Substitutions in an antibody Fv against a Phycisphaerae tetratricopeptide repeat protein

Target, a tetratricopeptide repeat protein from Phycisphaerae: MSNASDRLTKLQAMLERQPGDTFTLYAIGLEYKKAGDHERAIEHLDKVIQFDPGYCYAYYQKGQILETVGDIDAAKTVYQAGIASARAKGDAHALSELQGALQMIE

Starting Fv, with heavy and light chains each numbered sequentially: VH: QVQLVQSGAEVKKPGSSVKVSCKASGYTFSLFLMHWVRQAPGQGLEWIGWILPSLGYTEYNEKFKGKATITADESTNTAYMELSSLRSEDTAVYYCARLLFWNGELYWGQGTLVTVSS VL: DIQMTQSPSTLSASVGDRVTITCRSSQSLEFAIGVNGLEWYQQKPGKAPKLLIYKASNLQSGVPARFSGSGSGTEFTLTISSLQPDDFATYYCFQNVQPPATFGQGTKVEVK

This is the structural model for those sequences.
Amino acid sequence: MSNASDRLTKLQAMLERQPGDTFTLYAIGLEYKKAGDHERAIEHLDKVIQFDPGYCYAYYQKGQILETVGDIDAAKTVYQAGIASARAKGDAHALSELQGALQMIE
Amino acid sequence: QVQLVQSGAEVKKPGSSVKVSCKASGYTFSLFLMHWVRQAPGQGLEWIGWILPSLGYTEYNEKFKGKATITADESTNTAYMELSSLRSEDTAVYYCARLLFWNGELYWGQGTLVTVSS
Amino acid sequence: DIQMTQSPSTLSASVGDRVTITCRSSQSLEFAIGVNGLEWYQQKPGKAPKLLIYKASNLQSGVPARFSGSGSGTEFTLTISSLQPDDFATYYCFQNVQPPATFGQGTKVEVK
């Protein structure tokens, strides 16, 4: 059984040393998601996207959390942003995956 | 529901060609990669390639470049795979598949047996 | 190319047994932080493969809870906690993280 409080404390210390580190931001977002703190999870995923707009899976993760909290309109918007990111990057695989996520809720 | 329905079994002579079809329903055909996979008798599964119908983009396993040609017809929601210069080693069941693994949205056609014999 | 190696190739088991199948990839299957693009398929003779597990540990809807997946990076395990008659089949691991997409050679689970 993992100690989520200890992991989060370590990750937050790492982030203080490197505030724009997308690995650490994403990992913190996942810890908040596991804890059910969807607002803070989304906040950290937004920072991931801010620092790396081509991180296609971060859009997917955010959309999934938004679906979980029932904000379907916001989920559609973030999947559409992810589709645009995948298209700009020429990532046909991520494009297909994000279109699948969007279609499931349209 | 998503369905992938393939054309029927084929018996072919060496040196000829065959075109297998895969008709999709239950989703927006043009937006998603369609994969082709083969399984020779008593053997495992082997990936051939994919097409993105909306853009006509393809990617092939190097082993099948020059052997397989993957195409799509958006007006009929049908993907095709053509095998040229058939040899006995091309005898296999050929599957089409939609393989979206972020959500676990994976669907397979029923398979098409292509038999190459003299 | 990413090679996928399963063990064992064949496994004889009885109803009620715990079955473990391993898959090793020649390269990491982590495509996003903490997310591994490893799938497990079940296939019966004359049928298309059926998805059991995706992203290494996610149980597909409608798949019995006795199936589980674990592992990360280059080592993955499919476990059947208590084998049922319906579970005698061939199992494949699969990656579609990096082209060419590749399967393991398969593990046949037989009655004995």

All structures, and all calls on whether a substitution raises, lowers or preserves binding, are computed rather than measured.

1. As a result of heavy F32W/F101W/W102Y/N103R, predicted affinity falls sharply. In the starting design, heavy F32 lies against target S96, Q99, G100 and Q103. In CDR-H3, heavy F101 meets target H93, heavy W102 nestles among target C56, Y57, Y60, A94, E97 and L98, and heavy N103 hydrogen-bonds to target Y60. The variant cannot be placed reliably, and no single substitution can be blamed. The starting Fv remains the working design.

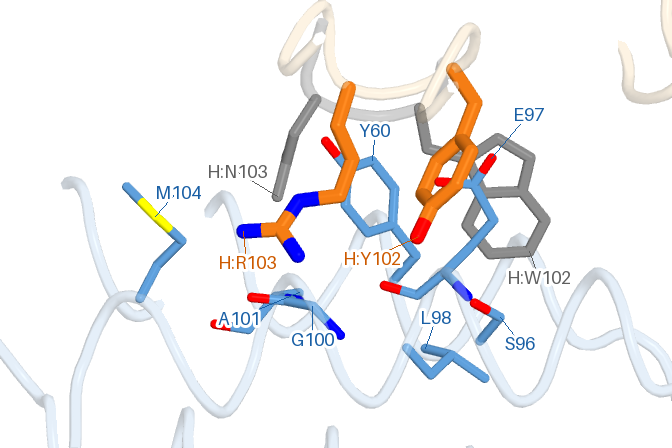
Heavy W102Y/N103R overlaid on the earlier pose, with old side chains gray, new ones orange, and target Y60, E97 and neighbors blue. In every panel, a dashed line is a polar contact in that particular model; some don't hold up in repeat predictions, and the text doesn't count them.

2. Heavy L31F — predicted call: no real difference. Leucine and phenylalanine both rest against target Q99 from CDR-H1, so the ring appears to add little. The substitution is not kept.

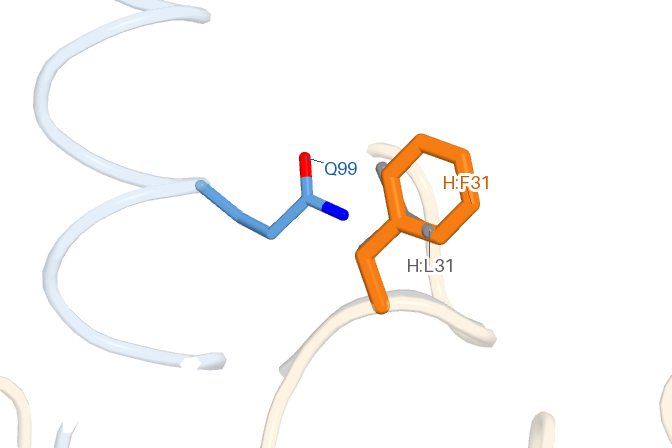
Heavy L31F beside target Q99.

3. Heavy N103D leaves the Fv a much weaker binder in the prediction. Aspartate keeps the hydrogen bond and packing with target Y60 and adds a backbone bond to target E97. However, heavy F32 loses target Q99 and Q103, and heavy L100 loses target S96. A plausible cause is the new negative charge close to the acidic target E97.

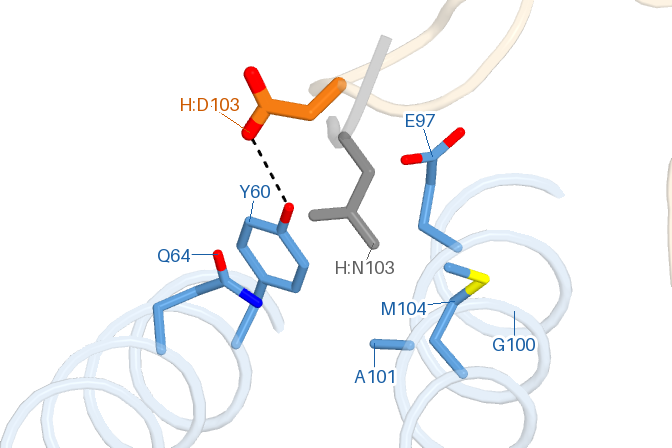
Heavy N103D with target Y60, Q64, E97 and M104.

4. Heavy W102V has a large predicted cost for complex formation. Tryptophan bridges the target helices carrying Y57 and E97, while its backbone hydrogen-bonds to target Y60 and E97. With valine, no dependable binding mode emerges. The small branched side chain probably cannot fill the space between the helices.

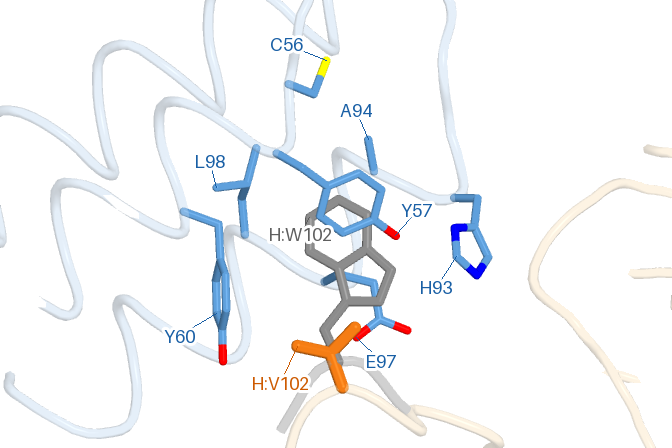
Heavy W102V among target C56, Y57, Y60, H93, A94, E97 and L98.

5. The heavy L100N variant is expected to bind on par with the working design. Leucine in CDR-H3 lies against target S96 and E97. Asparagine keeps the latter contact and hydrogen-bonds to the serine's side chain and backbone. The new bonds may only repay the cost of taking an amide out of water. Leucine stays.

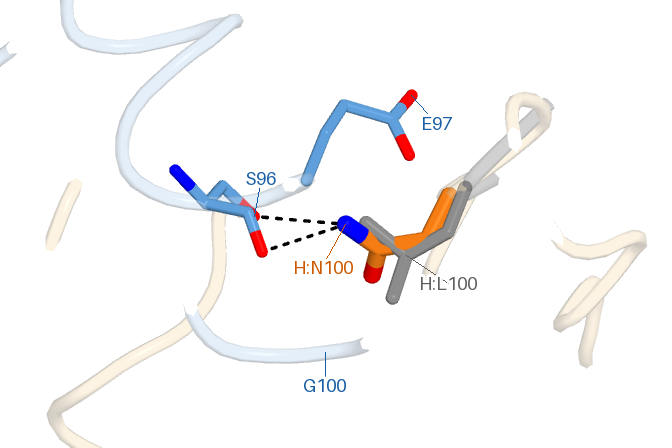
Heavy L100N with target S96, E97 and G100.

6. The read on heavy Y57Q is a predicted gain in affinity. The CDR-H2 tyrosine has no persistent target contact, whereas glutamine grazes target G90 and A92. Heavy L31 also gains a backbone hydrogen bond to target Q99. A flexible polar side chain may suit this edge better than a ring, though such light contact explains little. This variant becomes the working design.

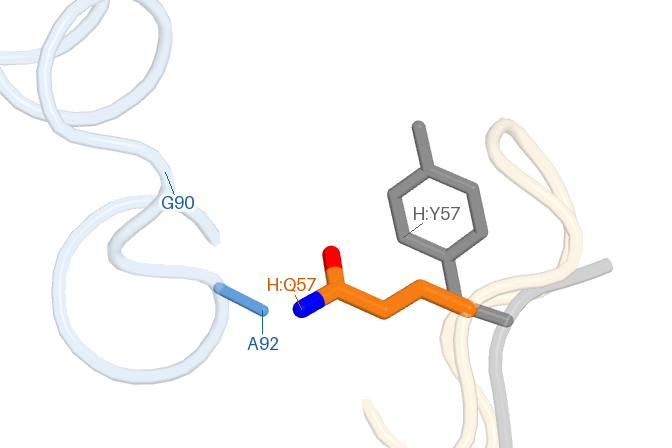
Heavy Y57Q beside target G90 and A92.

7. As a result of heavy T28V/L31N/F32M/N103W, predicted affinity is neither clearly gained nor lost. Heavy V28 still reaches target Q103 and heavy N31 still meets target Q99, but heavy M32 gives up its contact with Q99. Heavy W103 trades the hydrogen bond to target Y60 for broader packing across Y60, G100, A101 and M104, while heavy L33, L100 and E105 shed some packing. Gains and losses may cancel, and the set is not kept.

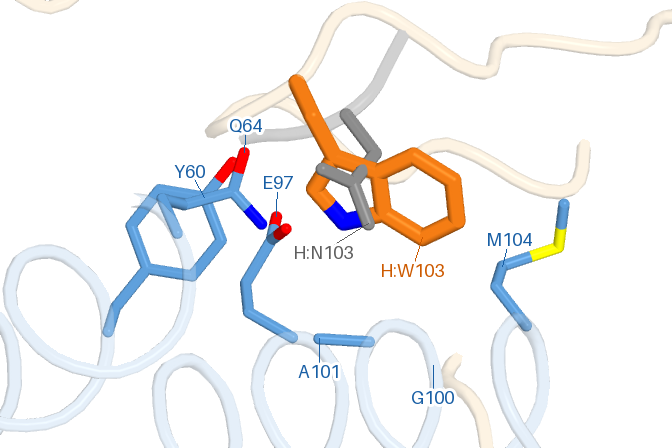
Heavy N103W with target Y60, G100, A101 and M104.

8. Heavy Y27M/F32V/F101K with light I33Y — predicted call: far worse. The Fv shifts on the target, and none of the new residues makes a lasting contact. Heavy F32 had covered target Q99, G100 and Q103, heavy F101 had met target H93, and light I33 had met target F23 and Y26. Disturbing several packing sites together probably unseats the Fv, but their shares cannot be separated.

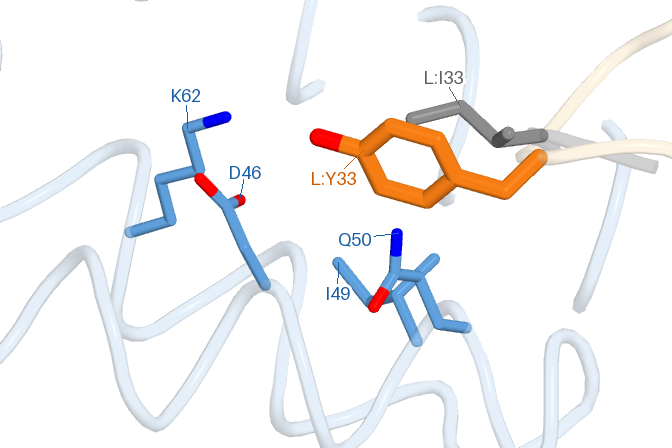
Light I33Y, with the old binder overlaid on the new pose, near target D46, I49, Q50 and K62.

9. Heavy L31F/L100G/L106E with light V35E leaves the Fv a stronger predicted binder. Light E35 in CDR-L1 keeps valine's packing against target Y57 and adds a hydrogen bond, as suits a carboxylate beside a tyrosine hydroxyl. Heavy G100 only brushes target E97, and heavy position 106 makes no stable contact before or after. Heavy F31 stays against target Q99 without the backbone bond, and heavy T28 loses its bond to target Q103. The new tyrosine bond is an attractive explanation, but no variant isolates it. All four substitutions enter the working design.

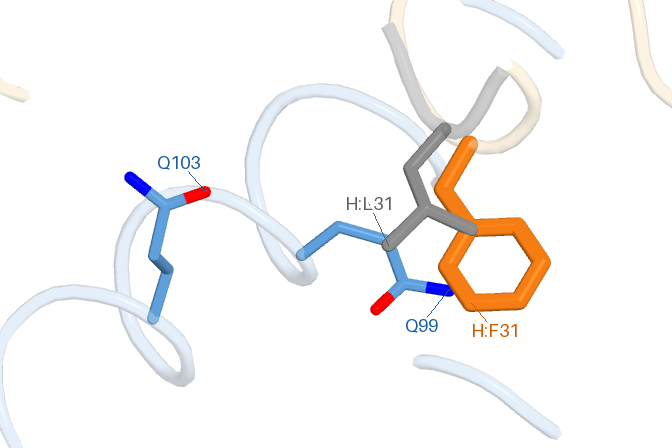
Heavy L31F with target Q99 and Q103.

10. For heavy Y27D/L33A/N103D with light A32L, the computed consequence for complex formation is a large loss. No reliable pose results. Heavy L33 had covered target A92, H93 and S96, which alanine probably cannot do, and light A32 had sat against target Y57. Heavy N103D, harmful alone in step 3, may also contribute.

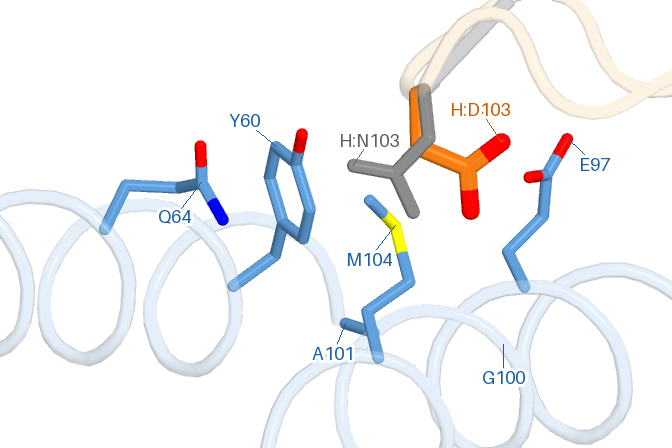
Heavy N103D overlaid on the earlier pose, near target Y60, E97 and M104.

11. The heavy F101L variant is expected to bind more weakly than the working design. Leucine retains the backbone bond to target E97 but loses the packing against target H93, and heavy N103 loses its bond to target Y60. New hydrogen bonds from heavy T28 and F31 do not compensate. An aromatic ring seems the better partner for the histidine.

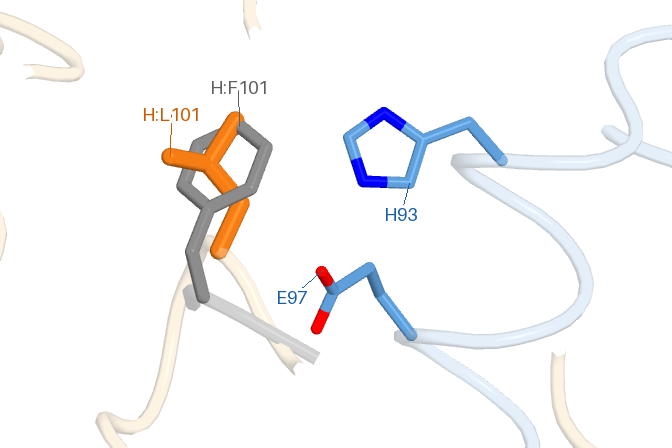
Heavy F101L with target H93 and E97.

12. The read on heavy L33T is a predicted loss of affinity. The backbone bond from CDR-H1 to target S96 survives, but packing against target A92, H93 and S96 disappears, and heavy N103 parts from target Y60. Threonine is probably too short and polar to cover this helix face.

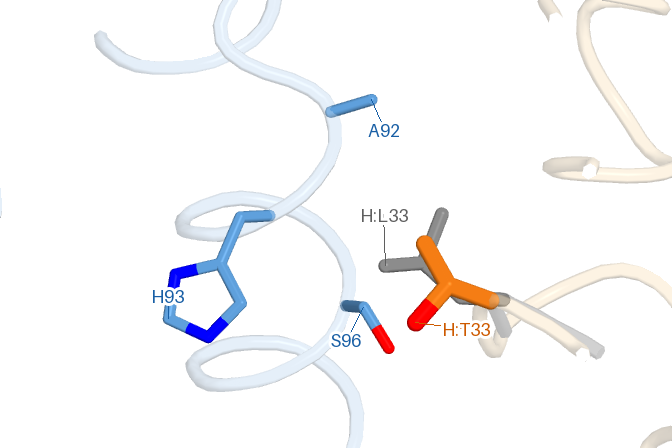
Heavy L33T with target A92, H93 and S96.

13. As a result of heavy W102F, modelled affinity drops steeply. Phenylalanine still meets target Y57, Y60 and E97, but loses C56, H93, A94 and L98, along with the backbone bond to Y60. Heavy N103 also loses target Y60. Together with step 4, this suggests that the site needs the full size of the indole.

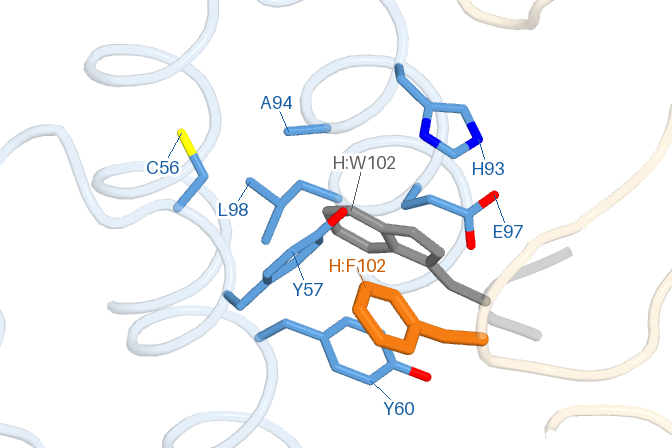
Heavy W102F among target C56, Y57, Y60, H93, A94, E97 and L98.

14. Heavy E105Y — predicted call: worse. Glutamate in CDR-H3 only skims target G100, A101 and M104. Tyrosine packs against that methionine, and heavy F101 and N103 gain contacts with target E97. These added contacts do not explain the decline.

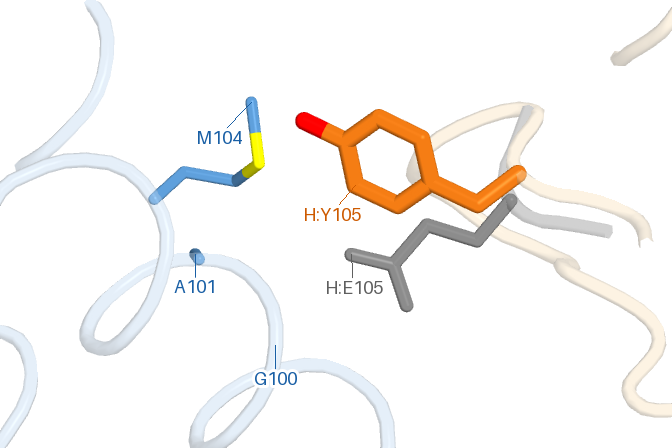
Heavy E105Y with target G100, A101 and M104.

15. Heavy Q57R leaves the Fv about as good a binder in the prediction. Where glutamine only grazes the surface, arginine hydrogen-bonds to the backbone of target G90 and lies against target A92. This edge seems to accept either flexible polar residue without rewarding closer contact. Glutamine stays.

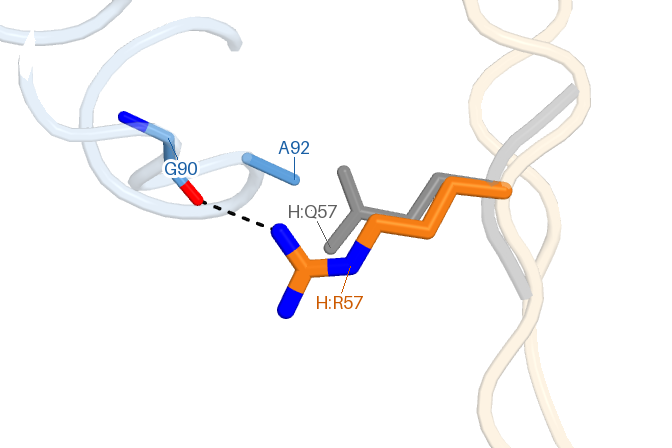
Heavy Q57R beside target G90 and A92.

16. Light F31W brings a predicted loss in complex formation. Both rings rest against target Y57, but with tryptophan heavy N103 loses its bond and packing with target Y60, despite new contacts from heavy T28, F31 and L52. The larger CDR-L1 ring may nudge CDR-H3 out of position.

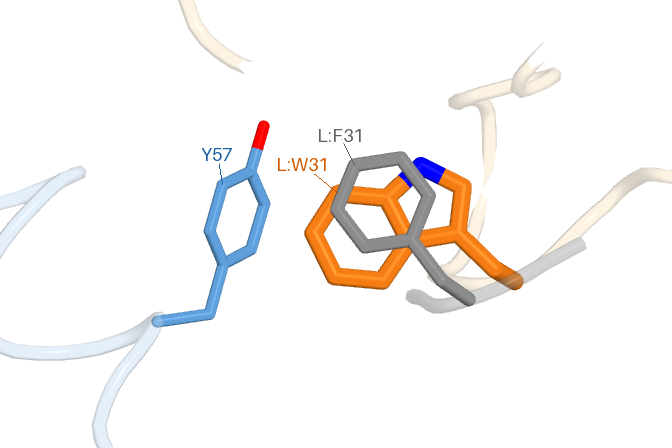
Light F31W beside target Y57.

17. The heavy F101T variant is expected to show weaker binding than the working design. Threonine loses target H93 and the backbone bond to target E97, which it now only brushes. Heavy N103 again separates from target Y60. As in step 11, the phenyl ring appears to help seat the loop.

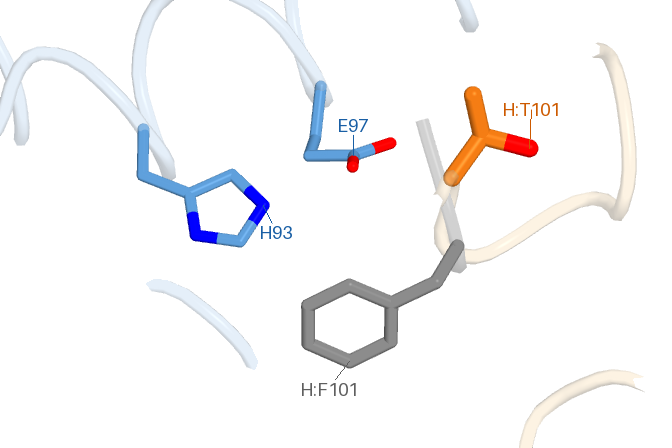
Heavy F101T with target H93 and E97.

18. The read on heavy L33R/R98G/W102F with light E35Q is a large predicted loss of affinity. The variant has no trustworthy pose. It alters the heavy L33 packing around target H93, the faint contact of heavy R98 with target G100 and Q103, and the light-chain glutamate that bonds to target Y57. Heavy W102F could suffice, given step 13, so the effects of the others remain unknown.

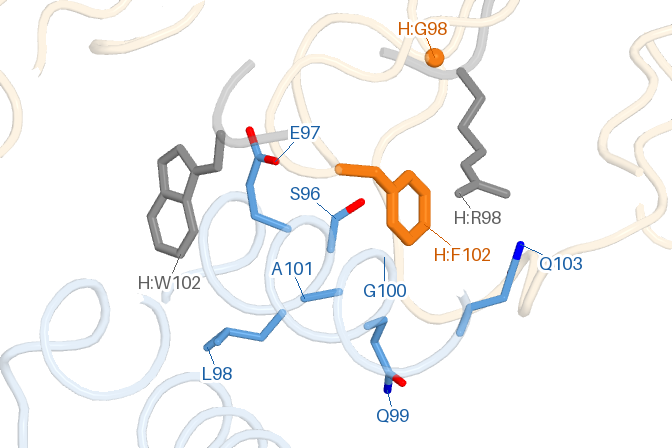
Heavy R98G/W102F overlaid on the earlier pose, near target E97, L98, G100 and Q103.

The best design comes from step 9. It carries heavy L31F/Y57Q/L100G/L106E and light V35E, has a confidently modelled interface, and is predicted to bind better than the starting Fv.

Final sequence: VH: QVQLVQSGAEVKKPGSSVKVSCKASGYTFSFFLMHWVRQAPGQGLEWIGWILPSLGQTEYNEKFKGKATITADESTNTAYMELSSLRSEDTAVYYCARLGFWNGEEYWGQGTLVTVSS VL: DIQMTQSPSTLSASVGDRVTITCRSSQSLEFAIGENGLEWYQQKPGKAPKLLIYKASNLQSGVPARFSGSGSGTEFTLTISSLQPDDFATYYCFQNVQPPATFGQGTKVEVK

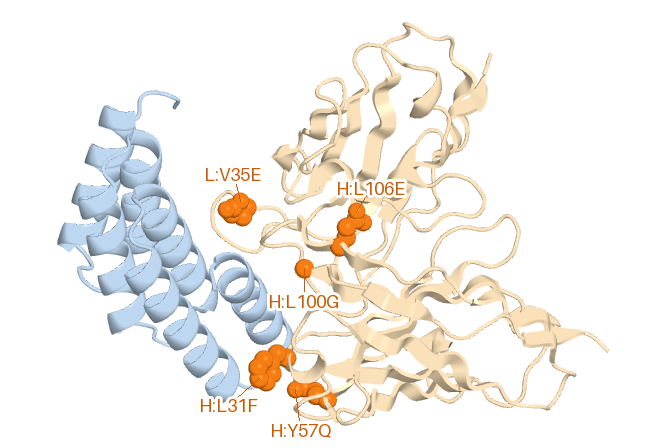
The final complex, with the target pale blue, the binder pale orange, and side chains that differ from the start as orange spheres.

The predictions favor an interface centered on tryptophan at heavy 102, between the target helices bearing Y57 and E97. Beside it, they favor phenylalanine at heavy 101 against target H93 and leucine at heavy 33 across target A92, H93 and S96. At heavy 103, a neutral residue suits target Y60: asparagine, or possibly tryptophan, which is tolerated in combination. Light F31, A32, E35 and K55 surround target Y57, although the glutamate is supported only as part of a group. Heavy F32 and light I33 add hydrophobic packing but are never varied alone.

Heavy 57 does best with a flexible polar residue, while heavy 31 and 100 tolerate change. The predictions disfavor smaller side chains at heavy 33, 101 and 102, aspartate at heavy 103, tyrosine at heavy 105 and tryptophan at light 31. Extra hydrogen bonds from CDR-H1 do not make up for disturbed packing around CDR-H3.